The target was a COG4315 family predicted lipoprotein from Actinomycetes, possibly a single domain of it.

Target sequence: MATSKLGKVIVDAKGMTVYYFTPDTAGSGKSACSGKCLTAWPAVVPSATVPTATGVSAKLGAITRDDGTKQATVDGRPVYTFAFDKAPGDVTGQGDKGVWWVISPDGAQIGG

Starting nanobody (VHH), numbered sequentially like the target: QVQLVESGGGLVQAGGSLRLSCAASGSISSIYDTGWYRQAPGKQRELVAVIDSKGRTKYADSVEGRSTISSDNAKNTVYLQLSSLKPEDTAVYYCNALLFDLERKEFTGDYWGQGTQVTVSS

In silico complex, binder last:
């Protein structure tokens, strides 16, 4: 996790902010962001090893997308980065269209 | 519900420049972002650049520094300026609009233009 303007948030391996998409259903094994949605909101690729993230109490997992690729989950919800975030620490996707929200280290959605 | 018309392609010498246009009509308020993609013979379609409704942009590494995507909201048109063109930029260039339905809070799909050919002679 990393500290941002919104408090401590979950980030990917490169330090880029990770988001929930509210139309996703936790534990469904499915992602509602497909096709060109992924151009703006790339799916986070899970680690090949079982990840342990310092300071993250949320349950980390993965789903297999319909195209066969893997996507990381936090508390069973698929997670994404935002293509328009330029650097670690950016949270420019927060609140986008009312459906994209950053994640606290305990897996809680921040906002919305 | 959205129509996209590309224009501005053609034959150009290496080192030259072109400006591609993507004019949108229909339910344009639903457009989340507009992107330019290209497909060379025998290759997969790849992203070139994308601009969202707030004017934020992203470029593929292959064209960073040689391209500029912009929008003219009064004309509902997105432009891709290509400069320092190389023979490997030869491709059909496609405009794509991704739609988001604010009432349903969901992406409802995307629309493609029919493409415009860019050919860069060596």
């Amino acid at each position: 996790m990393a500290t941002s303007k919104l408090g401590k948030v979950i980030v990917d391996a490169k330090g880029m902010t990770v988001y929930y998409f509210t139309p996703d259903t936790a534990g469904s094994g499915k992602s509602a962001c497909s096709g060109k949605c992924l151009t703006a909101w790339p799916a986070v690729v899970p680690s090949a090893t079982v990840p342990t993230a310092t300071g993250v109490s949320a349950k980390l997992g993965a789903i297999t997308r319909d195209d066969g690729t893997k996507q990381a989950t936090v508390d069973g919800r698929p997670v994404y980065t935002f293509a328009f975030d330029k650097a670690p620490g950016d949270v420019t996707g927060q609140g986008d269209k009312g459906v994209w929200w950053v994640i606290s280290p305990d897996g809680a959605q921040i906002g919305g | 519900q959205v129509q996209l018309v590309e224009s501005g392609g053609g034959l150009v010498q290496a080192g030259g420049s072109l400006r591609l246009s993507c004019a949108a009509s229909g339910s344009i308020s639903s457009i989340y972002d507009t992107g330019w993609y290209r497909q060379a013979p025998g290759k997969q379609r790849e992203l070139v650049a994308v601009i969202d409704s707030k004017g934020r942009t992203k470029y593929a590494d292959s064209v960073e520094g040689r391209s500029t995507i912009s929008s003219d909201n009064a004309k509902n048109t997105v432009y891709l300026q290509l400069s320092s063109l190389k023979p490997e930029d030869t491709a059909v260039y496609y405009c794509n609009a991704l739609l988001f339905d604010l009432e349903r809070k969901e992406f409802t799909g995307d629309y493609w233009g029919q493409g415009t050919q860019v050919t860069v002679s060596s």

All structures and binding effects described here were predicted by computation, and none was measured.

The first step combined V50L in CDR2 with F107Y in CDR3, and predicted binding was essentially unchanged. L50 kept valine's contact with target F84 and also reached T39. Y107 stayed against target F21 and C37 but lost W100, while binder Y32 lost its hydrogen bonds to target W41 and D96. Gains and losses may have cancelled. The starting design remained the template, the best design so far and the basis for the next change.

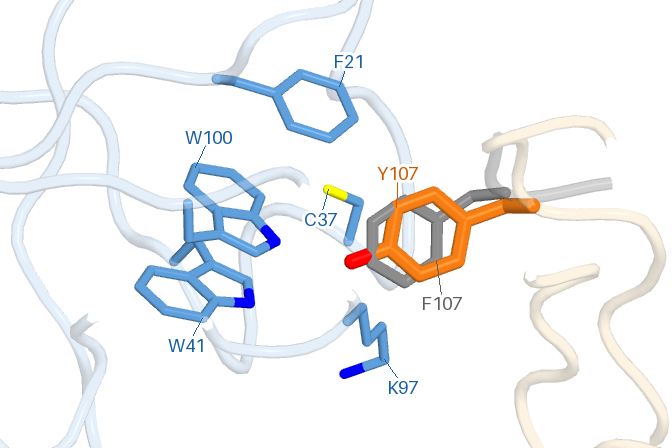
F107Y beside target F21, C37 and W100, with the old side chain gray, the new one orange and target residues blue. Dashes in these pictures mark polar contacts in a single prediction; some don't hold up in repeat predictions, and the text doesn't count them.

With F107G, the nanobody was predicted to bind much worse. The phenylalanine ring had rested against target F21, C37 and W100, a largely nonpolar group. Glycine has no side chain to cover that surface, which probably explains the loss, although the variant could not be placed reliably on the target.

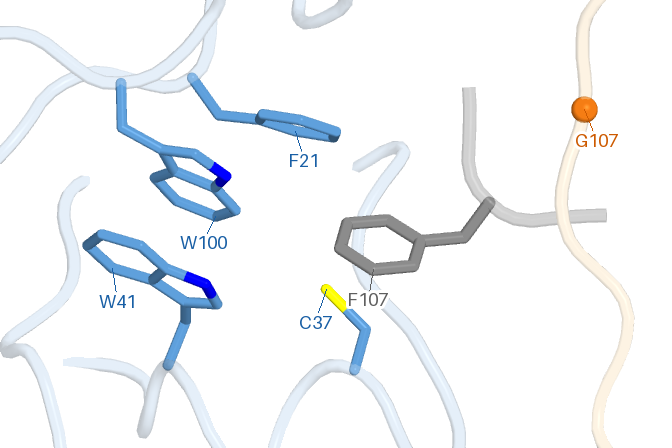
F107G laid onto the template's pose, near target F21, C37 and W100.

F107K was also far inferior by the score, and its position on the target was uncertain. Lysine has length and some hydrocarbon, but it ends in a charge and offers no flat face. Since a variant with tyrosine had been tolerated, this patch appeared to favor an aromatic ring.

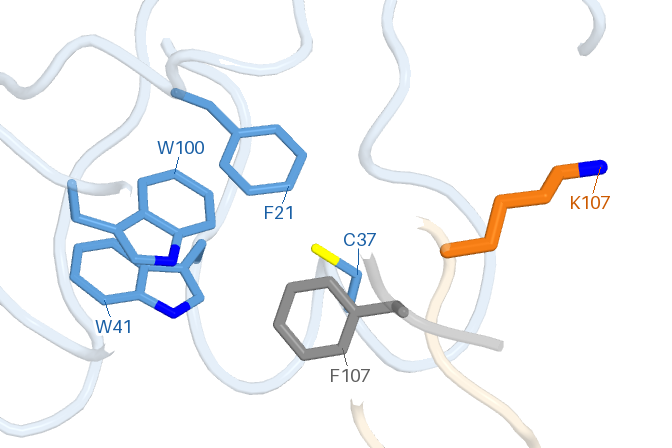
F107K laid onto the template's pose, near target F21, C37 and W100.

Pairing R56K in CDR2 with L98D in CDR3 reduced predicted binding. In the template, R56 lay against target F82 and F84, hydrogen-bonded to the T92 backbone and formed a salt bridge with D96. Binder L98 touched K36 in a target helix. Aspartate might seem a natural partner for that lysine, but no dependable binding mode emerged, and this step could not separate the two changes.

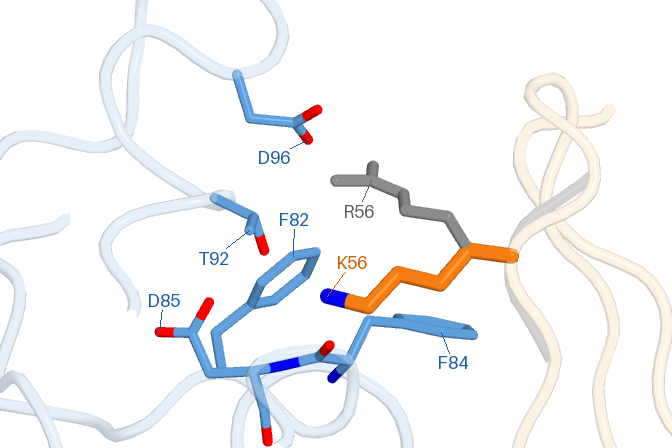
R56K laid onto the template's pose, near target F82, F84, T92 and D96.

The CDR1 change Y32M gave a design predicted to bind worse. Tyrosine had hydrogen-bonded to target W41 and D96 while lying against D96 and K97. Methionine supplies flexible bulk without a ring or a hydroxyl, so it probably could not fill both roles. The model did not settle on an interface.

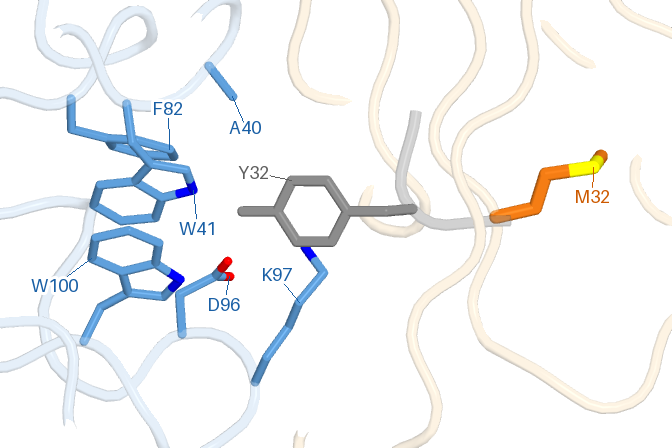
Y32M with target W41, D96 and K97.

Y32K likewise reduced predicted binding and left the docking uncertain. Lysine could in principle pair with target D96, but it would also bring a positive charge near target K97. Unlike the tyrosine hydroxyl, its charged tip cannot accept a hydrogen bond.

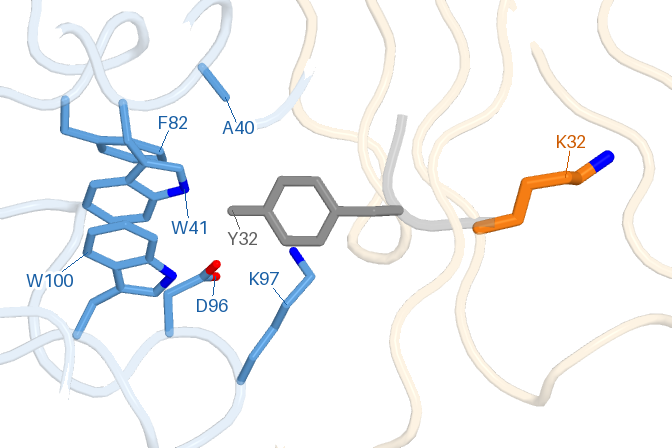
Y32K with target W41, D96 and K97.

R56K, made alone, left predicted binding about unchanged, and the template was kept. The nanobody was, however, modelled in a different pose. K56 hydrogen-bonded to the backbone of target G27, replacing arginine's contacts with F82, F84, T92 and D96. The result cast some suspicion on L98D in the earlier pair, but it did not show that lysine could do arginine's job at the original site.

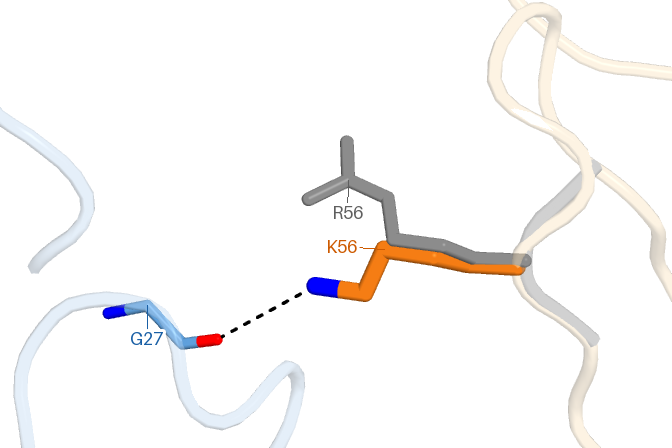
R56K near target G27, with the old binder laid onto the new pose.

D52M in CDR2 was inferior by the score. Aspartate had touched target F84, seemingly a good neighbor for methionine, yet the variant had no trustworthy placement. That contact did not explain the loss. The short, charged side chain may have helped to organize its own loop.

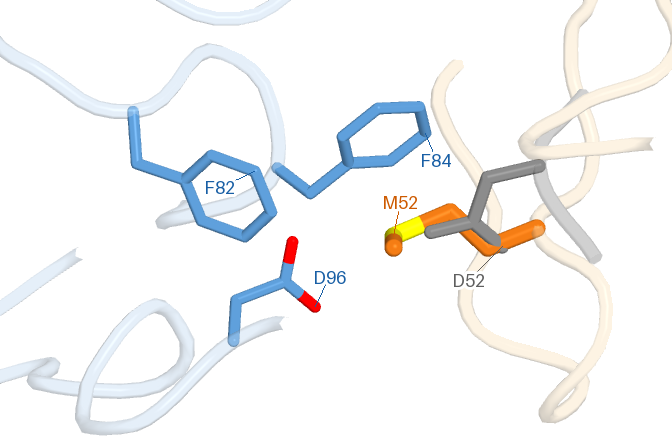
D52M with target F82, F84 and D96.

Predicted binding was reduced by Y32D, for which no clear binding mode was found. Aspartate is much shorter than tyrosine and, when charged, cannot donate a hydrogen bond to target D96. Repulsion from that residue may have outweighed any attraction to target K97.

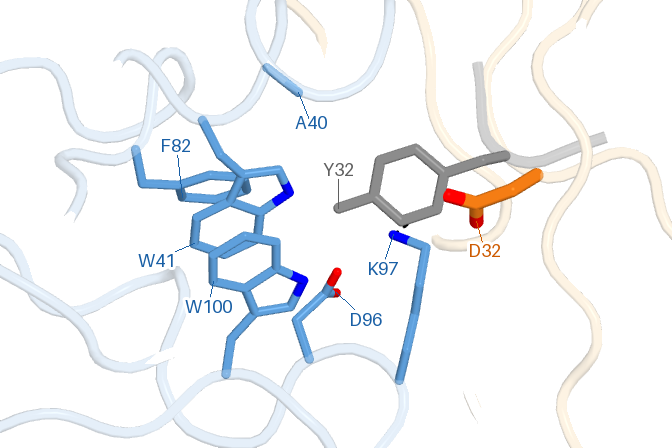
Y32D with target W41, D96 and K97.

A step joining Y32W to the CDR2 change T57I was predicted to bind far worse, with no reliable docking. Tryptophan is aromatic but bulkier than tyrosine, and lacks the hydroxyl suited to target W41 and D96. T57 had hydrogen-bonded to target K86 through its backbone, which isoleucine could in principle still do. This made position 32 the likelier cause, though neither change was isolated.

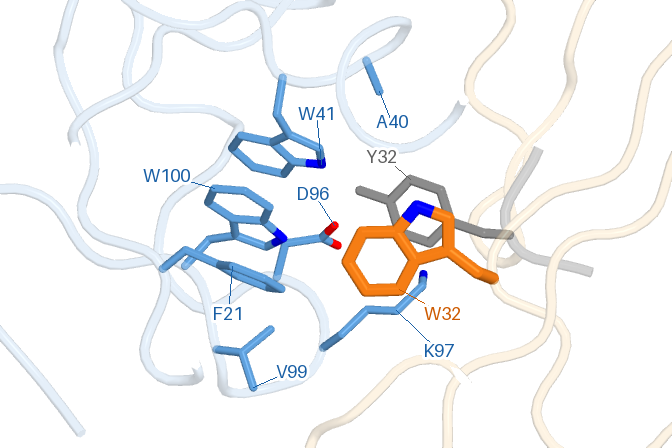
Y32W with target W41, D96 and K97.

T57W improved predicted binding and became the template. The binder's backbone hydrogen bond to target K86 survived, and the new indole ring also lay against that lysine. Lysine's long hydrocarbon stem is a good partner for an aromatic face, so the gain plausibly came from adding contact while preserving the existing bond.

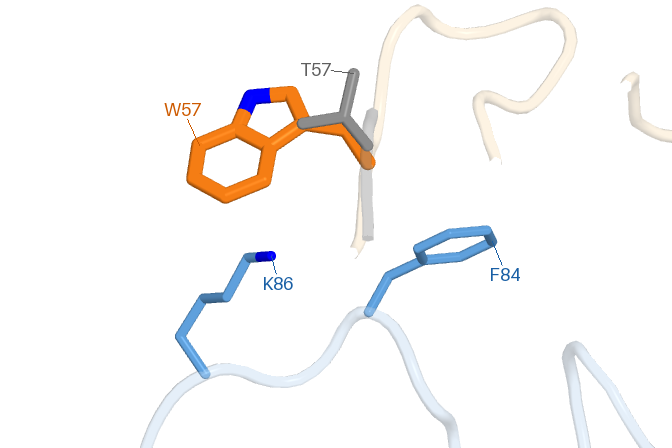
T57W with target F84 and K86.

On this template, L98F was inferior by the score and was set aside. Leucine had touched target K36, whereas phenylalanine reached both K36 and C37, and binder N96 gained a hydrogen bond to K36. The contacts did not account for the decline: a more extensive interface was not necessarily a more favorable one.

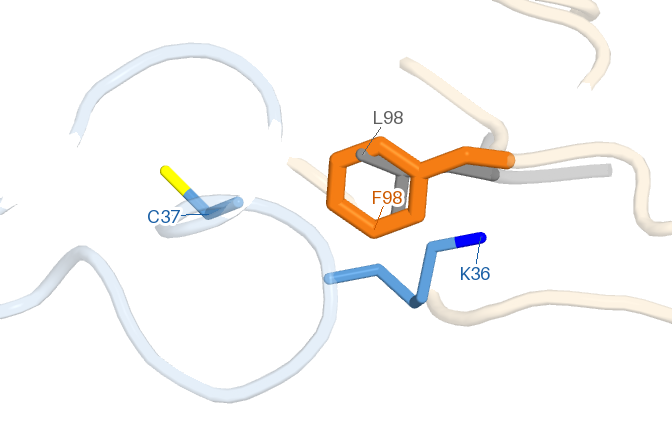
L98F with target K36 and C37.

K58F in CDR2 was predicted to bind better, and it joined W57 in the template. Lysine had lain against target A83 and F84. Phenylalanine kept both contacts and extended to T39 on the target helix. A ring probably suited these methyl and aromatic groups better than a flexible chain ending in a charge.

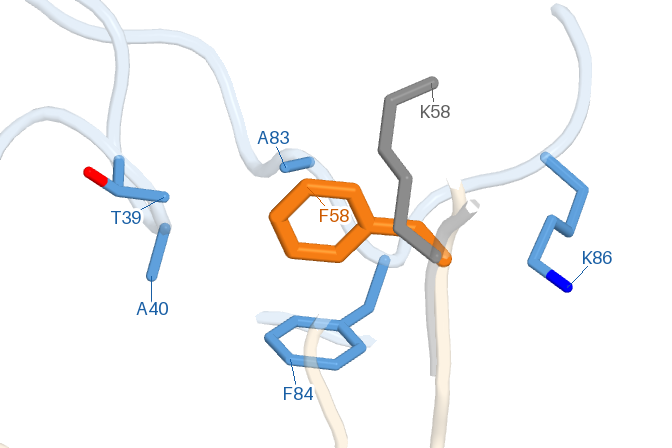
K58F with target T39, A83 and F84.

Together, Y32F and the CDR3 change L102V greatly reduced predicted binding. F32 touched target W41 and K97 but, lacking the hydroxyl, made neither of tyrosine's hydrogen bonds. L102 had only grazed target K97, and V102 made no lasting contact. A new salt bridge from binder D110 to target K36 did not compensate. The missing hydroxyl was a plausible cause, with two cautions: L102V could have contributed, and the first step had lost the same bonds at no net cost.

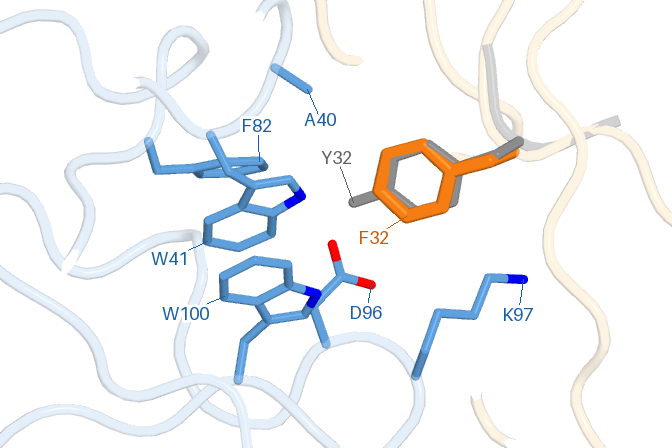
Y32F with target W41, D96 and K97.

After E106G in CDR3, predicted binding was about the same, and the template stayed as it was. Neither glutamate nor glycine made steady contact with the target. The tolerance of glycine here, directly beside the sensitive F107, suggested that what a side chain touched mattered more than which loop it belonged to.

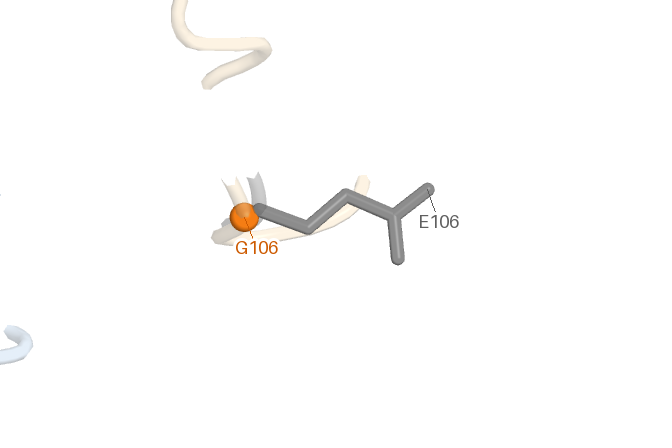
E106G, with no target residue close enough to be drawn.

Y32R combined with K105Y in CDR3 was far inferior by the score, and the complex could not be modelled with confidence. The pair removed the tyrosine that bonded to target W41 and D96, along with the lysine that rested on target V99. Arginine's charge and shape may have suited position 32 poorly, in keeping with the other replacements there, but the share due to K105Y was unknown.

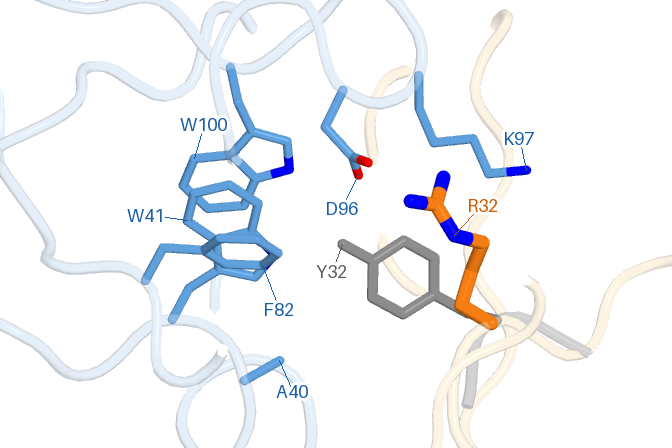
Y32R laid onto the template's pose, near target W41, D96 and K97.

The CDR3 pair L98Y and D110S left predicted binding roughly unchanged and was not carried forward. Y98 kept leucine's contact with target K36, added C37 and hydrogen-bonded to the C37 backbone. S110 only brushed target K36, against which aspartate had rested. A gain at one position may have offset a loss at the other.

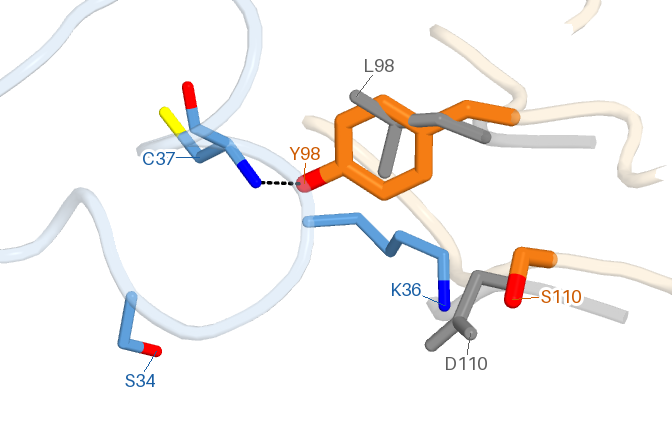
L98Y and D110S with target S34, K36 and C37.

With D33Y in CDR1 and L98F together, predicted binding improved, and both changes were kept. D33 had scarcely reached target A40. Y33 lay along K36, T39 and A40 of the target helix and hydrogen-bonded to the K36 backbone. F98 again touched target K36 and C37, and binder D110 gained a salt bridge to K36. Binder Y37 and L47 lost their contacts with target K36 and T39, respectively. Because L98F alone had been unfavorable on an earlier template, Y33 was the likelier source of the gain, but it was never tested alone and the two rings may have cooperated.

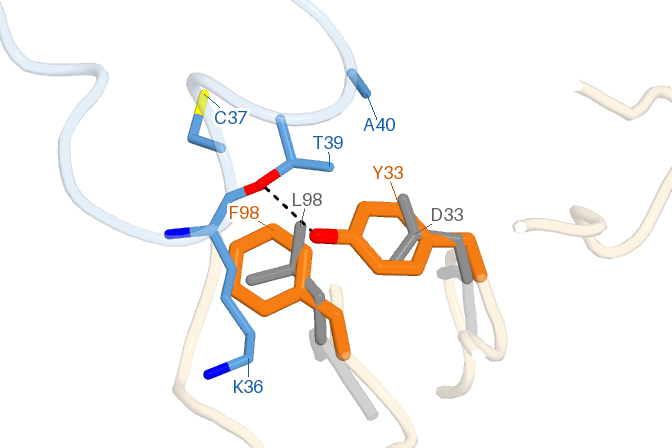
D33Y and L98F with target K36, C37, T39 and A40.

The best design overall carried D33Y, T57W, K58F and L98F. It was predicted to bind far better than the starting nanobody, and its interface was modelled with confidence.

Final sequence: QVQLVESGGGLVQAGGSLRLSCAASGSISSIYYTGWYRQAPGKQRELVAVIDSKGRWFYADSVEGRSTISSDNAKNTVYLQLSSLKPEDTAVYYCNAFLFDLERKEFTGDYWGQGTQVTVSS

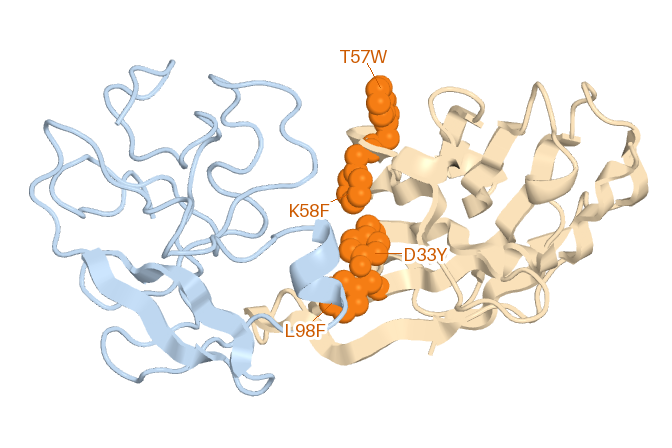
The final complex, with the target pale blue, the binder pale orange and the side chains that differ from the start shown as orange spheres.

The predictions favored a binder with two aromatic anchors. Position 32 did best as tyrosine, offering a ring and a hydroxyl to target W41, D96 and K97. Position 107 appeared to need a ring against target F21, C37 and W100. Around these, the favored additions were also aromatic: tryptophan at 57 against target K86, phenylalanine at 58 against T39, A83 and F84, and tyrosine at 33 paired with phenylalanine at 98 along the helix bearing K36. In the final model, binder K54 and R56 met the charge of target D96, and binder D110 met that of K36.

The predictions argued against replacing Y32, putting glycine or lysine at 107, putting methionine at 52, or introducing F98 on its own. Lysine at 56 came with a different pose and no advantage. They favored keeping the existing polar contacts and extending rings onto neighboring target surface, while judging each addition in its context.